Scientist: The target is a UspA domain-containing protein from Panpulmonata.

Target sequence: MGRIDIIAIDGSPQSRYAFDWYLENLYREGNTVVLAHVVEYGINIGLPGIAADVEGICAAVKRKNDEVEAMSEEFMSILRAKTIPAKRLILNGNRPGEEIVKAAADEGAELIIMGTRGLGKIRRTFLGSVSEHVIHHAHCPVTIVRQSEKPSP

Starting minibinder: MRRRLRLVIHARDENGEERVFVFRSERWEDLREDGPTIRPIEVEGERMYVVEFPSVQGRLMVALVLPDDMEVTAEVRR

Structure prediction before any mutation:
Amino acid sequence: MGRIDIIAIDGSPQSRYAFDWYLENLYREGNTVVLAHVVEYGINIGLPGIAADVEGICAAVKRKNDEVEAMSEEFMSILRAKTIPAKRLILNGNRPGEEIVKAAADEGAELIIMGTRGLGKIRRTFLGSVSEHVIHHAHCPVTIVRQSEKPSP
Amino acid sequence: MRRRLRLVIHARDENGEERVFVFRSERWEDLREDGPTIRPIEVEGERMYVVEFPSVQGRLMVALVLPDDMEVTAEVRR
């Protein structure tokens, strides 16, 4: 019986490292992979019954949608080539940790995989705020994948 | 309980690959259920989908740019 594993991705090298590490070390045949990405693109307007402003809405989100599609396709193409059952889950919100925790519960995930990259200026000695939130609130095991420092010759 | 509603849009391509978009907001507690509508539109030469959800105060709209030939459905989830 296979597990459902959720992997938080963004366009960073750290999330790609975590994804690669998961495939090499934790994935087991029969598992399903959910690629989760949180975006903060806007939205969603309570408009009065007519879609008259559709062009404005489309322009506001188009670039972000294209970026998300291209980024997620990089991961998805790898899973497809390995014949791993997978889907993409795009979570719109401004609190990424909350979105990941909720999505993991909704999908029945039994494992959450994340890289170490947090927000912008986080050095390498501490977890990012997103991964810290997920560790504290997830209902299933969380694996934080940290890229090891390579020795120099 | 006081739960934020989620708008969930499923898109599936002809090979069966799925993309799921989830939108959650504290302001959407009063959405009416049953009947999001989905229609394609074309903006600047690209196909987009507009999903409209009726609410107590009017309509909420989500627009997505998706690859061609997607089967798109939408639901409200609590």

Colleague: All structures and binding outcomes here are computer predictions, not measurements.

Scientist: The first step changes the binder's Arg19 to Gln and Ala63 to Ser. Arg19 forms a salt bridge with target Glu69 and lies against Arg88, while Ala63 grazes the helix around target Val61. True or false: predicted binding falls.

Colleague: True, so the starting design remains the baseline. Gln19 still meets Arg88 but only hydrogen-bonds to Glu69, and Ser63 makes little contact. Losing the salt bridge may matter, but either replacement could be responsible.

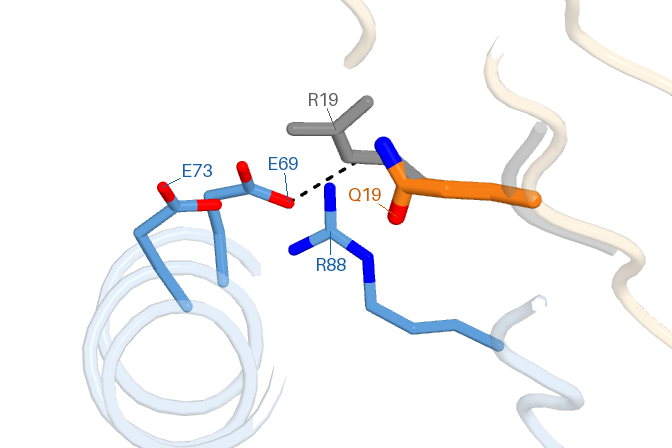
Arg19 to Gln near target Glu69, Glu73 and Arg88, with the old side chain gray, the new orange and target residues blue. Dashes in these pictures mark polar contacts in a single prediction; the text goes by what most predictions agree on, which may be fewer bonds.

Scientist: Binder Arg59, on strand five, hydrogen-bonds to the backbone of target Gly49. Does Arg59 to Glu diminish predicted binding?

Colleague: No, it greatly enhances it, and this becomes the baseline. Glu59 has no lasting contact, but binder Phe21, Ile41 and Val43 now reach target Tyr41, Cys58 and Lys62, respectively, while Glu46 and Met48 lose some packing. The charge reversal may favor a better seating of the binder.

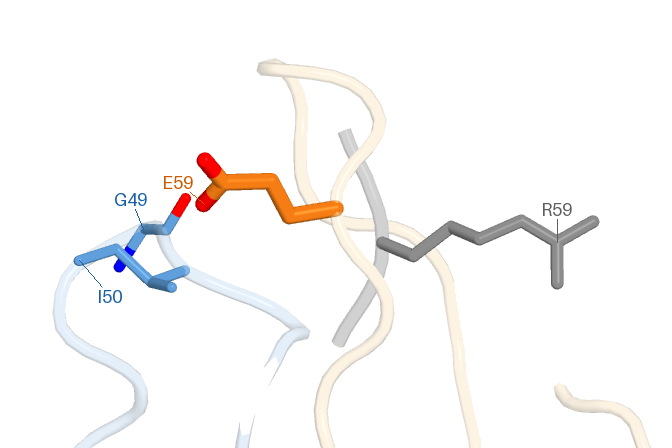
Arg59 to Glu near target Gly49 and Ile50, with the old binder superimposed on the new pose.

Scientist: Does Arg19 to Lys, at the binder position touching target Glu69 and Arg88, reduce the modelled hold?

Colleague: Yes, so the baseline stays. Lysine keeps those contacts, though binder Phe21 loses target Tyr41. Charge alone seems insufficient; arginine's broad, flat end may fit better against Arg88.

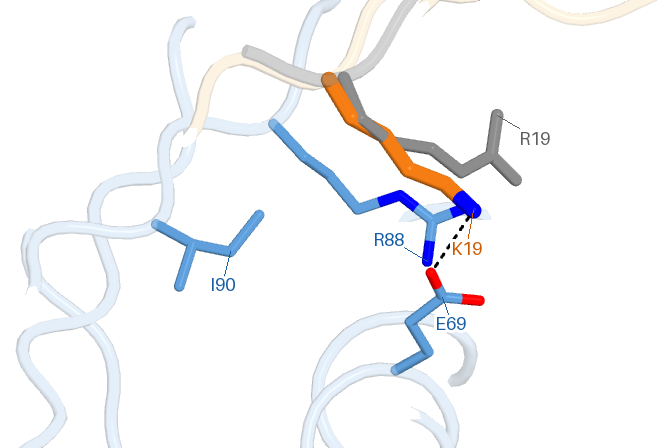
Arg19 to Lys near target Glu69, Arg88 and Ile90.

Scientist: Take Arg19 to Tyr with Glu46 to Arg. The binder's Arg19 pairs with target Glu69, and its Glu46 with Lys62. Is the predicted binder better or worse?

Colleague: Neither, and the baseline stands. Tyr19 rests against and hydrogen-bonds to Glu69 and Arg88, while Arg46 faces Lys62's positive charge. A flat, polar ring may substitute for arginine, although opposing effects could be cancelling.

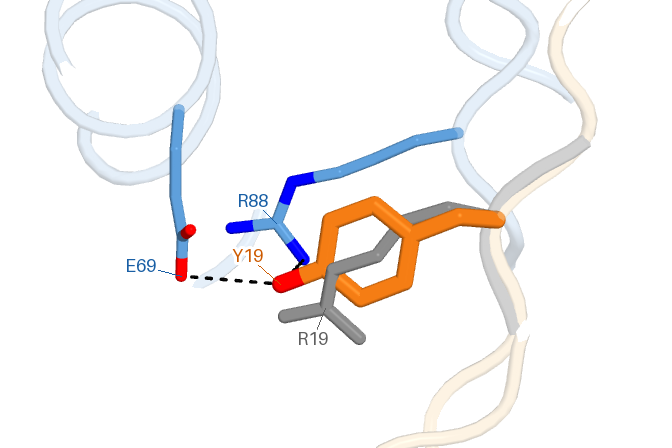
Arg19 to Tyr beside target Glu69 and Arg88.

Scientist: Next come Glu18 to Ile and Ala63 to Lys. Binder Glu18 brushes target Lys87 and Arg88, and Ala63 brushes Tyr41 and Val61. True or false: predicted binding drops below the baseline.

Colleague: True, far below, so both are discarded. The binder sits differently, and neither new residue keeps a contact. Lysine may be too long for that spot, but its effect isn't isolated.

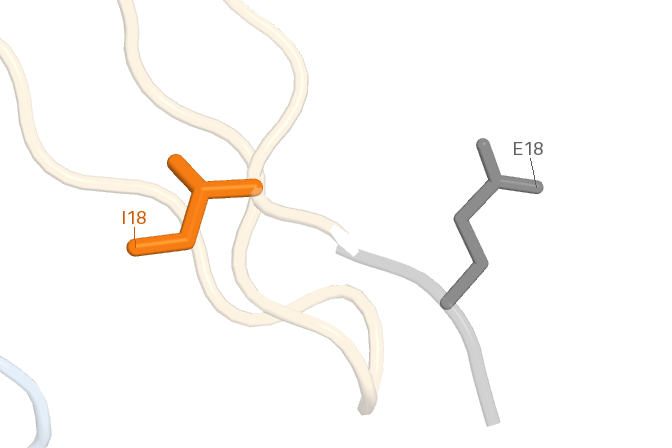
Glu18 to Ile, with the old binder superimposed on the new pose and no target residue close enough to draw.

Scientist: Binder Glu59 has no regular partner on the target. Is computed binding diminished by Glu59 to Leu?

Colleague: Yes, severely, so glutamate stays. Leu59 skims target Ile45 and Gly46, the binder's Phe21 loses Tyr41 and its Val43 loses Lys62, and some starting contacts return. With both arginine and leucine faring poorly, I infer that negative charge here helps position the binder.

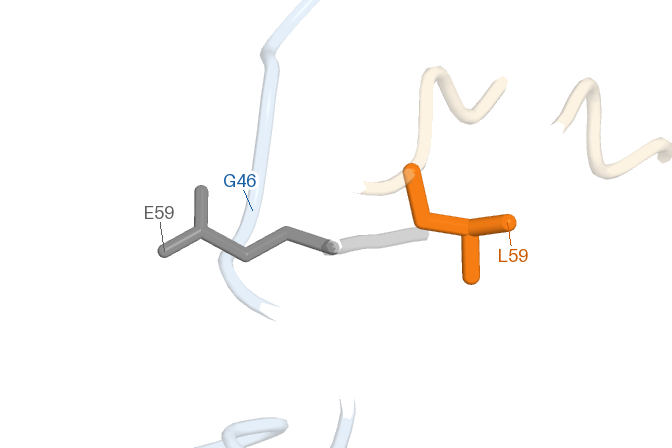
Glu59 to Leu near target Gly46, with the old binder superimposed on the new pose.

Scientist: On binder strand two, Glu17 touches target Met76 and forms salt bridges with Arg80 and Arg88. Val20 lies against Leu89, its backbone bonded to Arg88 and Ile90. Do Glu17 to Ser and Val20 to Ser loosen the predicted hold?

Colleague: No, it is about the same, and the baseline is kept. Ser17 hydrogen-bonds to Arg88, and Ser20 preserves the backbone bonds without the Leu89 contact. The pairing of strands probably matters more than these side chains.

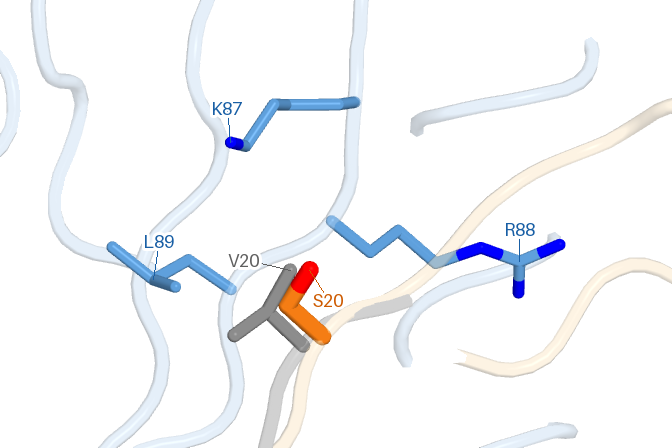
Val20 to Ser beside target Lys87, Arg88 and Leu89.

Scientist: What about Glu18 to Phe with Val20 to Thr? Binder Glu18 lightly touches target Lys87 and Arg88, and Val20 pairs with that same strand. Better or worse in the prediction?

Colleague: Comparable, so neither is adopted. Phe18 makes a backbone bond to Arg88, and Thr20, shaped like valine, keeps both the pairing and the Leu89 contact. Backbone bonding likely explains the tolerance.

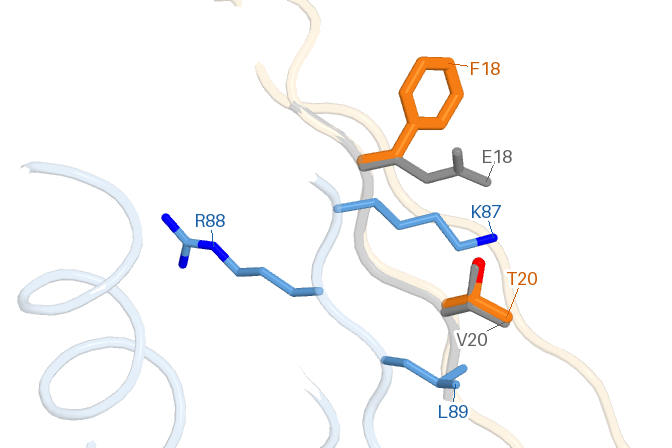
Val20 to Thr and Glu18 to Phe beside target Lys87, Arg88 and Leu89.

Scientist: Glu44, in a binder loop, forms a salt bridge with target Arg63. True or false: Glu44 to Arg weakens predicted binding.

Colleague: False, it is about equal, and the baseline holds. Arg44 makes a hydrogen bond involving backbone with target Glu55, while binder Val43 loses Cys58 and Lys62. The salt bridge seems replaceable.

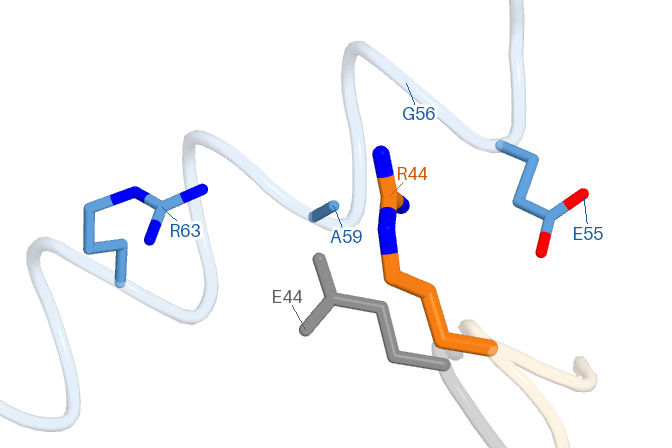
Glu44 to Arg near target Glu55, Ala59 and Arg63.

Scientist: Neither the binder's loop residue Gln57 nor its strand residue Leu60 consistently touches the target. Is modelled binding diminished by Gln57 to Ser with Leu60 to Arg?

Colleague: No, it is enhanced, making this the baseline. Ser57 remains out of contact and Arg60 only grazes target Gly46. The contacts don't explain the gain, and neither replacement can take sole credit.

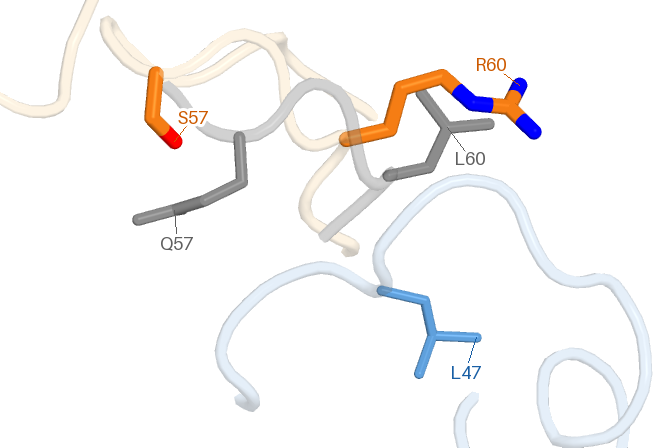
Leu60 to Arg and Gln57 to Ser near target Leu47.

Scientist: Binder Ala63 now brushes target Ile43 and Val61, while Asp68 sits in a loop without a partner. Do Ala63 to Leu and Asp68 to Pro reduce the expected hold?

Colleague: Yes, and both are dropped. Leu63 only skims target Tyr41 and Val61, and Pro68 gains no contact. The extra bulk seems to buy nothing, though proline could also strain the loop.

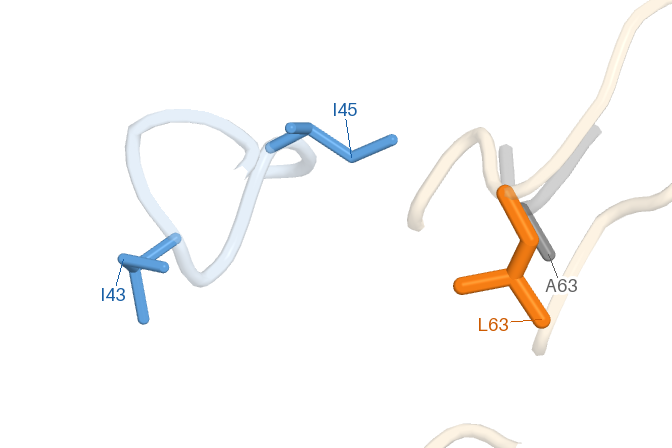
Ala63 to Leu near target Ile43 and Ile45.

Scientist: Suppose Ala63 to Leu comes with Leu66 to Asn. Binder Ala63 lightly meets target Ile43 and Val61, and Leu66 just reaches Asn65. Is predicted binding better or worse?

Colleague: Far worse, so the baseline remains. The binder can't be placed reliably, leaving no contacts to interpret. Either replacement might disturb strand five.

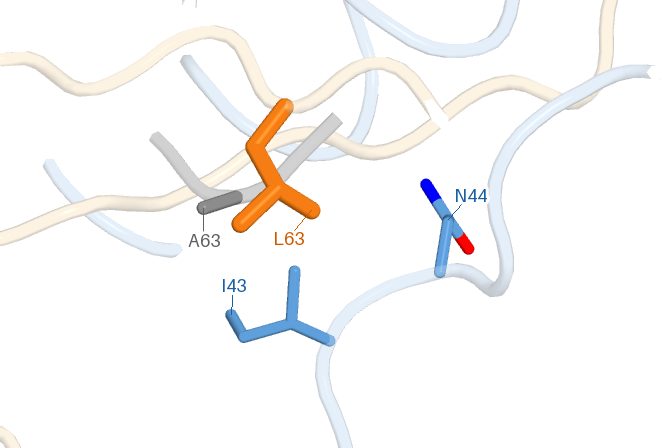
Ala63 to Leu near target Ile43 and Asn44, with the variant superimposed on the baseline's pose.

Scientist: Binder Phe21 rests against target Ile90. True or false: Phe21 to Met lowers predicted binding.

Colleague: True, sharply, so phenylalanine stays. Met21 still touches Ile90, and binder Val50 gains Cys58, so lost contacts don't explain it. A rigid ring may fill this space better than a flexible chain.

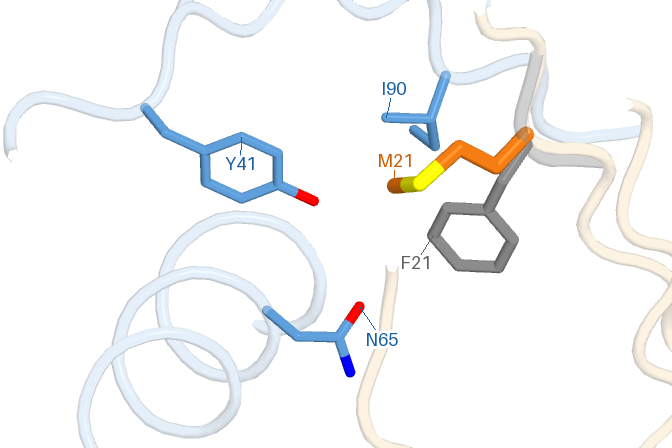
Phe21 to Met among target Tyr41, Asn65 and Ile90.

Scientist: Met70 lies in a binder loop with no lasting target contact. Does Met70 to Ala diminish computed binding?

Colleague: Yes, greatly, and it is rejected. Ala70 has no partner either, and binder Met61 gains target Gly42, which hardly explains the drop. Methionine may support the binder's own fold.

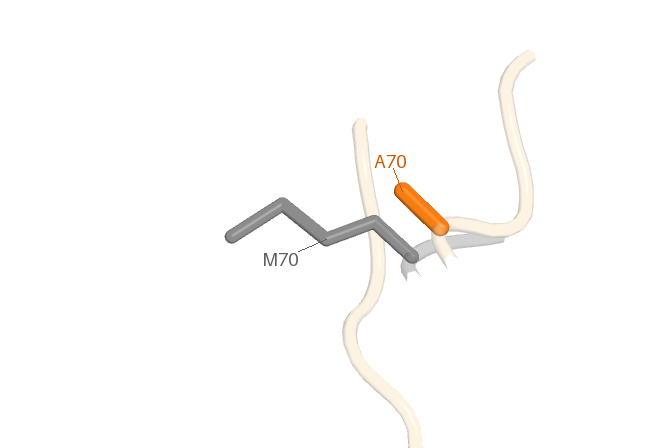
Met70 to Ala, with no target residue close enough to draw.

Scientist: The binder's loop residue Glu26 grazes target Asn94 and Arg95. Does Glu26 to Asp reduce the predicted hold?

Colleague: No, it is essentially unaffected, and the baseline stays. The shorter Asp26 loses touch, and binder Arg24 trades a salt bridge with target Asp106 for one with Glu98. The Glu26 contacts probably contribute little.

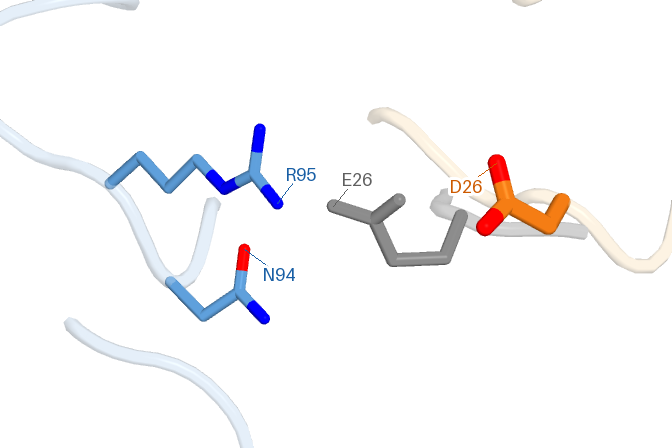
Glu26 to Asp near target Asn94 and Arg95.

Scientist: Binder Leu66 makes only glancing contact with target Asn65. Does Leu66 to Asn alone make a better or worse predicted binder?

Colleague: A much worse one, also discarded. Again no reliable placement emerges, so this replacement is damaging even without Ala63 to Leu. Leucine may anchor strand five in the binder's core, where polar asparagine would fit badly.

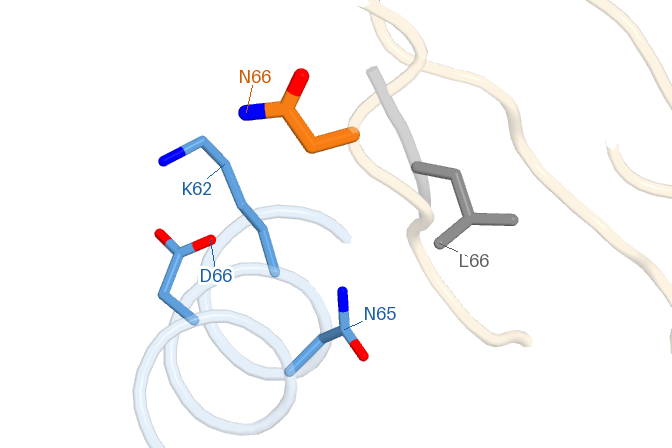
Leu66 to Asn near target Lys62, Asn65 and Asp66, with the variant superimposed on the baseline's pose.

Scientist: Binder Glu18 now bonds backbone to backbone with target Arg88. True or false: Glu18 to Gln weakens predicted binding.

Colleague: False, it binds about as well in the model, and the baseline stands. Gln18 keeps that bond, which presumably needs no side-chain charge.

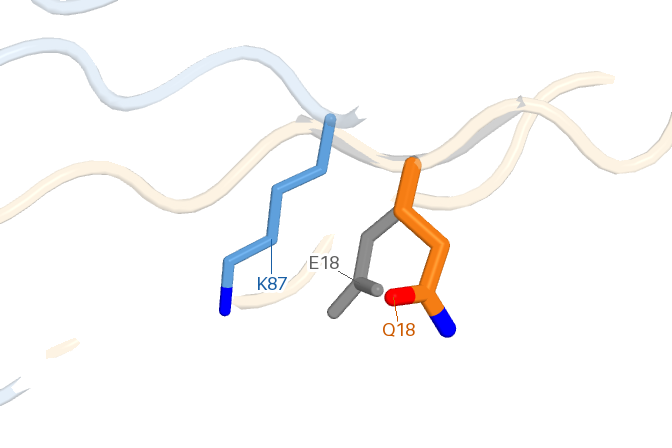
Glu18 to Gln beside target Lys87.

Scientist: Which design is best overall?

Colleague: The one carrying Arg59 to Glu, Gln57 to Ser and Leu60 to Arg. It is predicted to bind far better than the starting design, with a confidently modelled interface.

Final sequence: MRRRLRLVIHARDENGEERVFVFRSERWEDLREDGPTIRPIEVEGERMYVVEFPSVSGERMVALVLPDDMEVTAEVRR

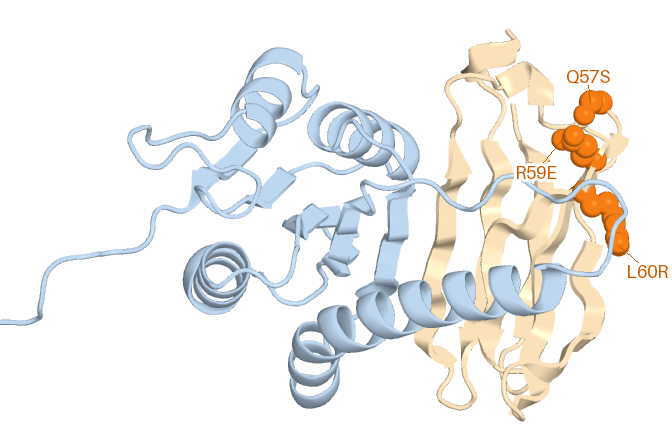
The final complex, with the target pale blue, the binder pale orange and side chains that differ from the start as orange spheres.

Scientist: What does this target want from a binder?

Colleague: The predictions favor a strand whose backbone, at binder positions 18, 20 and 22, pairs with target Arg88, Ile90 and Asn92. Side chains at 17, 18 and 20 can vary. Position 21 prefers phenylalanine against Ile90, and 19 prefers arginine, or possibly tyrosine, beside Glu69 and Arg88. Binder Arg6 and Arg24 complement the target's acidic Asp106 and Glu99.

Alongside, the binder's hydrophobic Ile41, Val43, Met48, Val62, Leu64 and Val65 cover the target helix from Ile57 to Asn65, though none is varied here. Glutamate is favored at binder position 59, where it finally rests against target Leu47, as is the pair Ser57 and Arg60.

The predictions argue against lysine at 19, methionine at 21, and arginine or leucine at 59. Every variant enlarging Ala63 fares worse, though always alongside another replacement. They also favor keeping the binder's Leu66 and Met70, which matter despite having little or no contact with the target.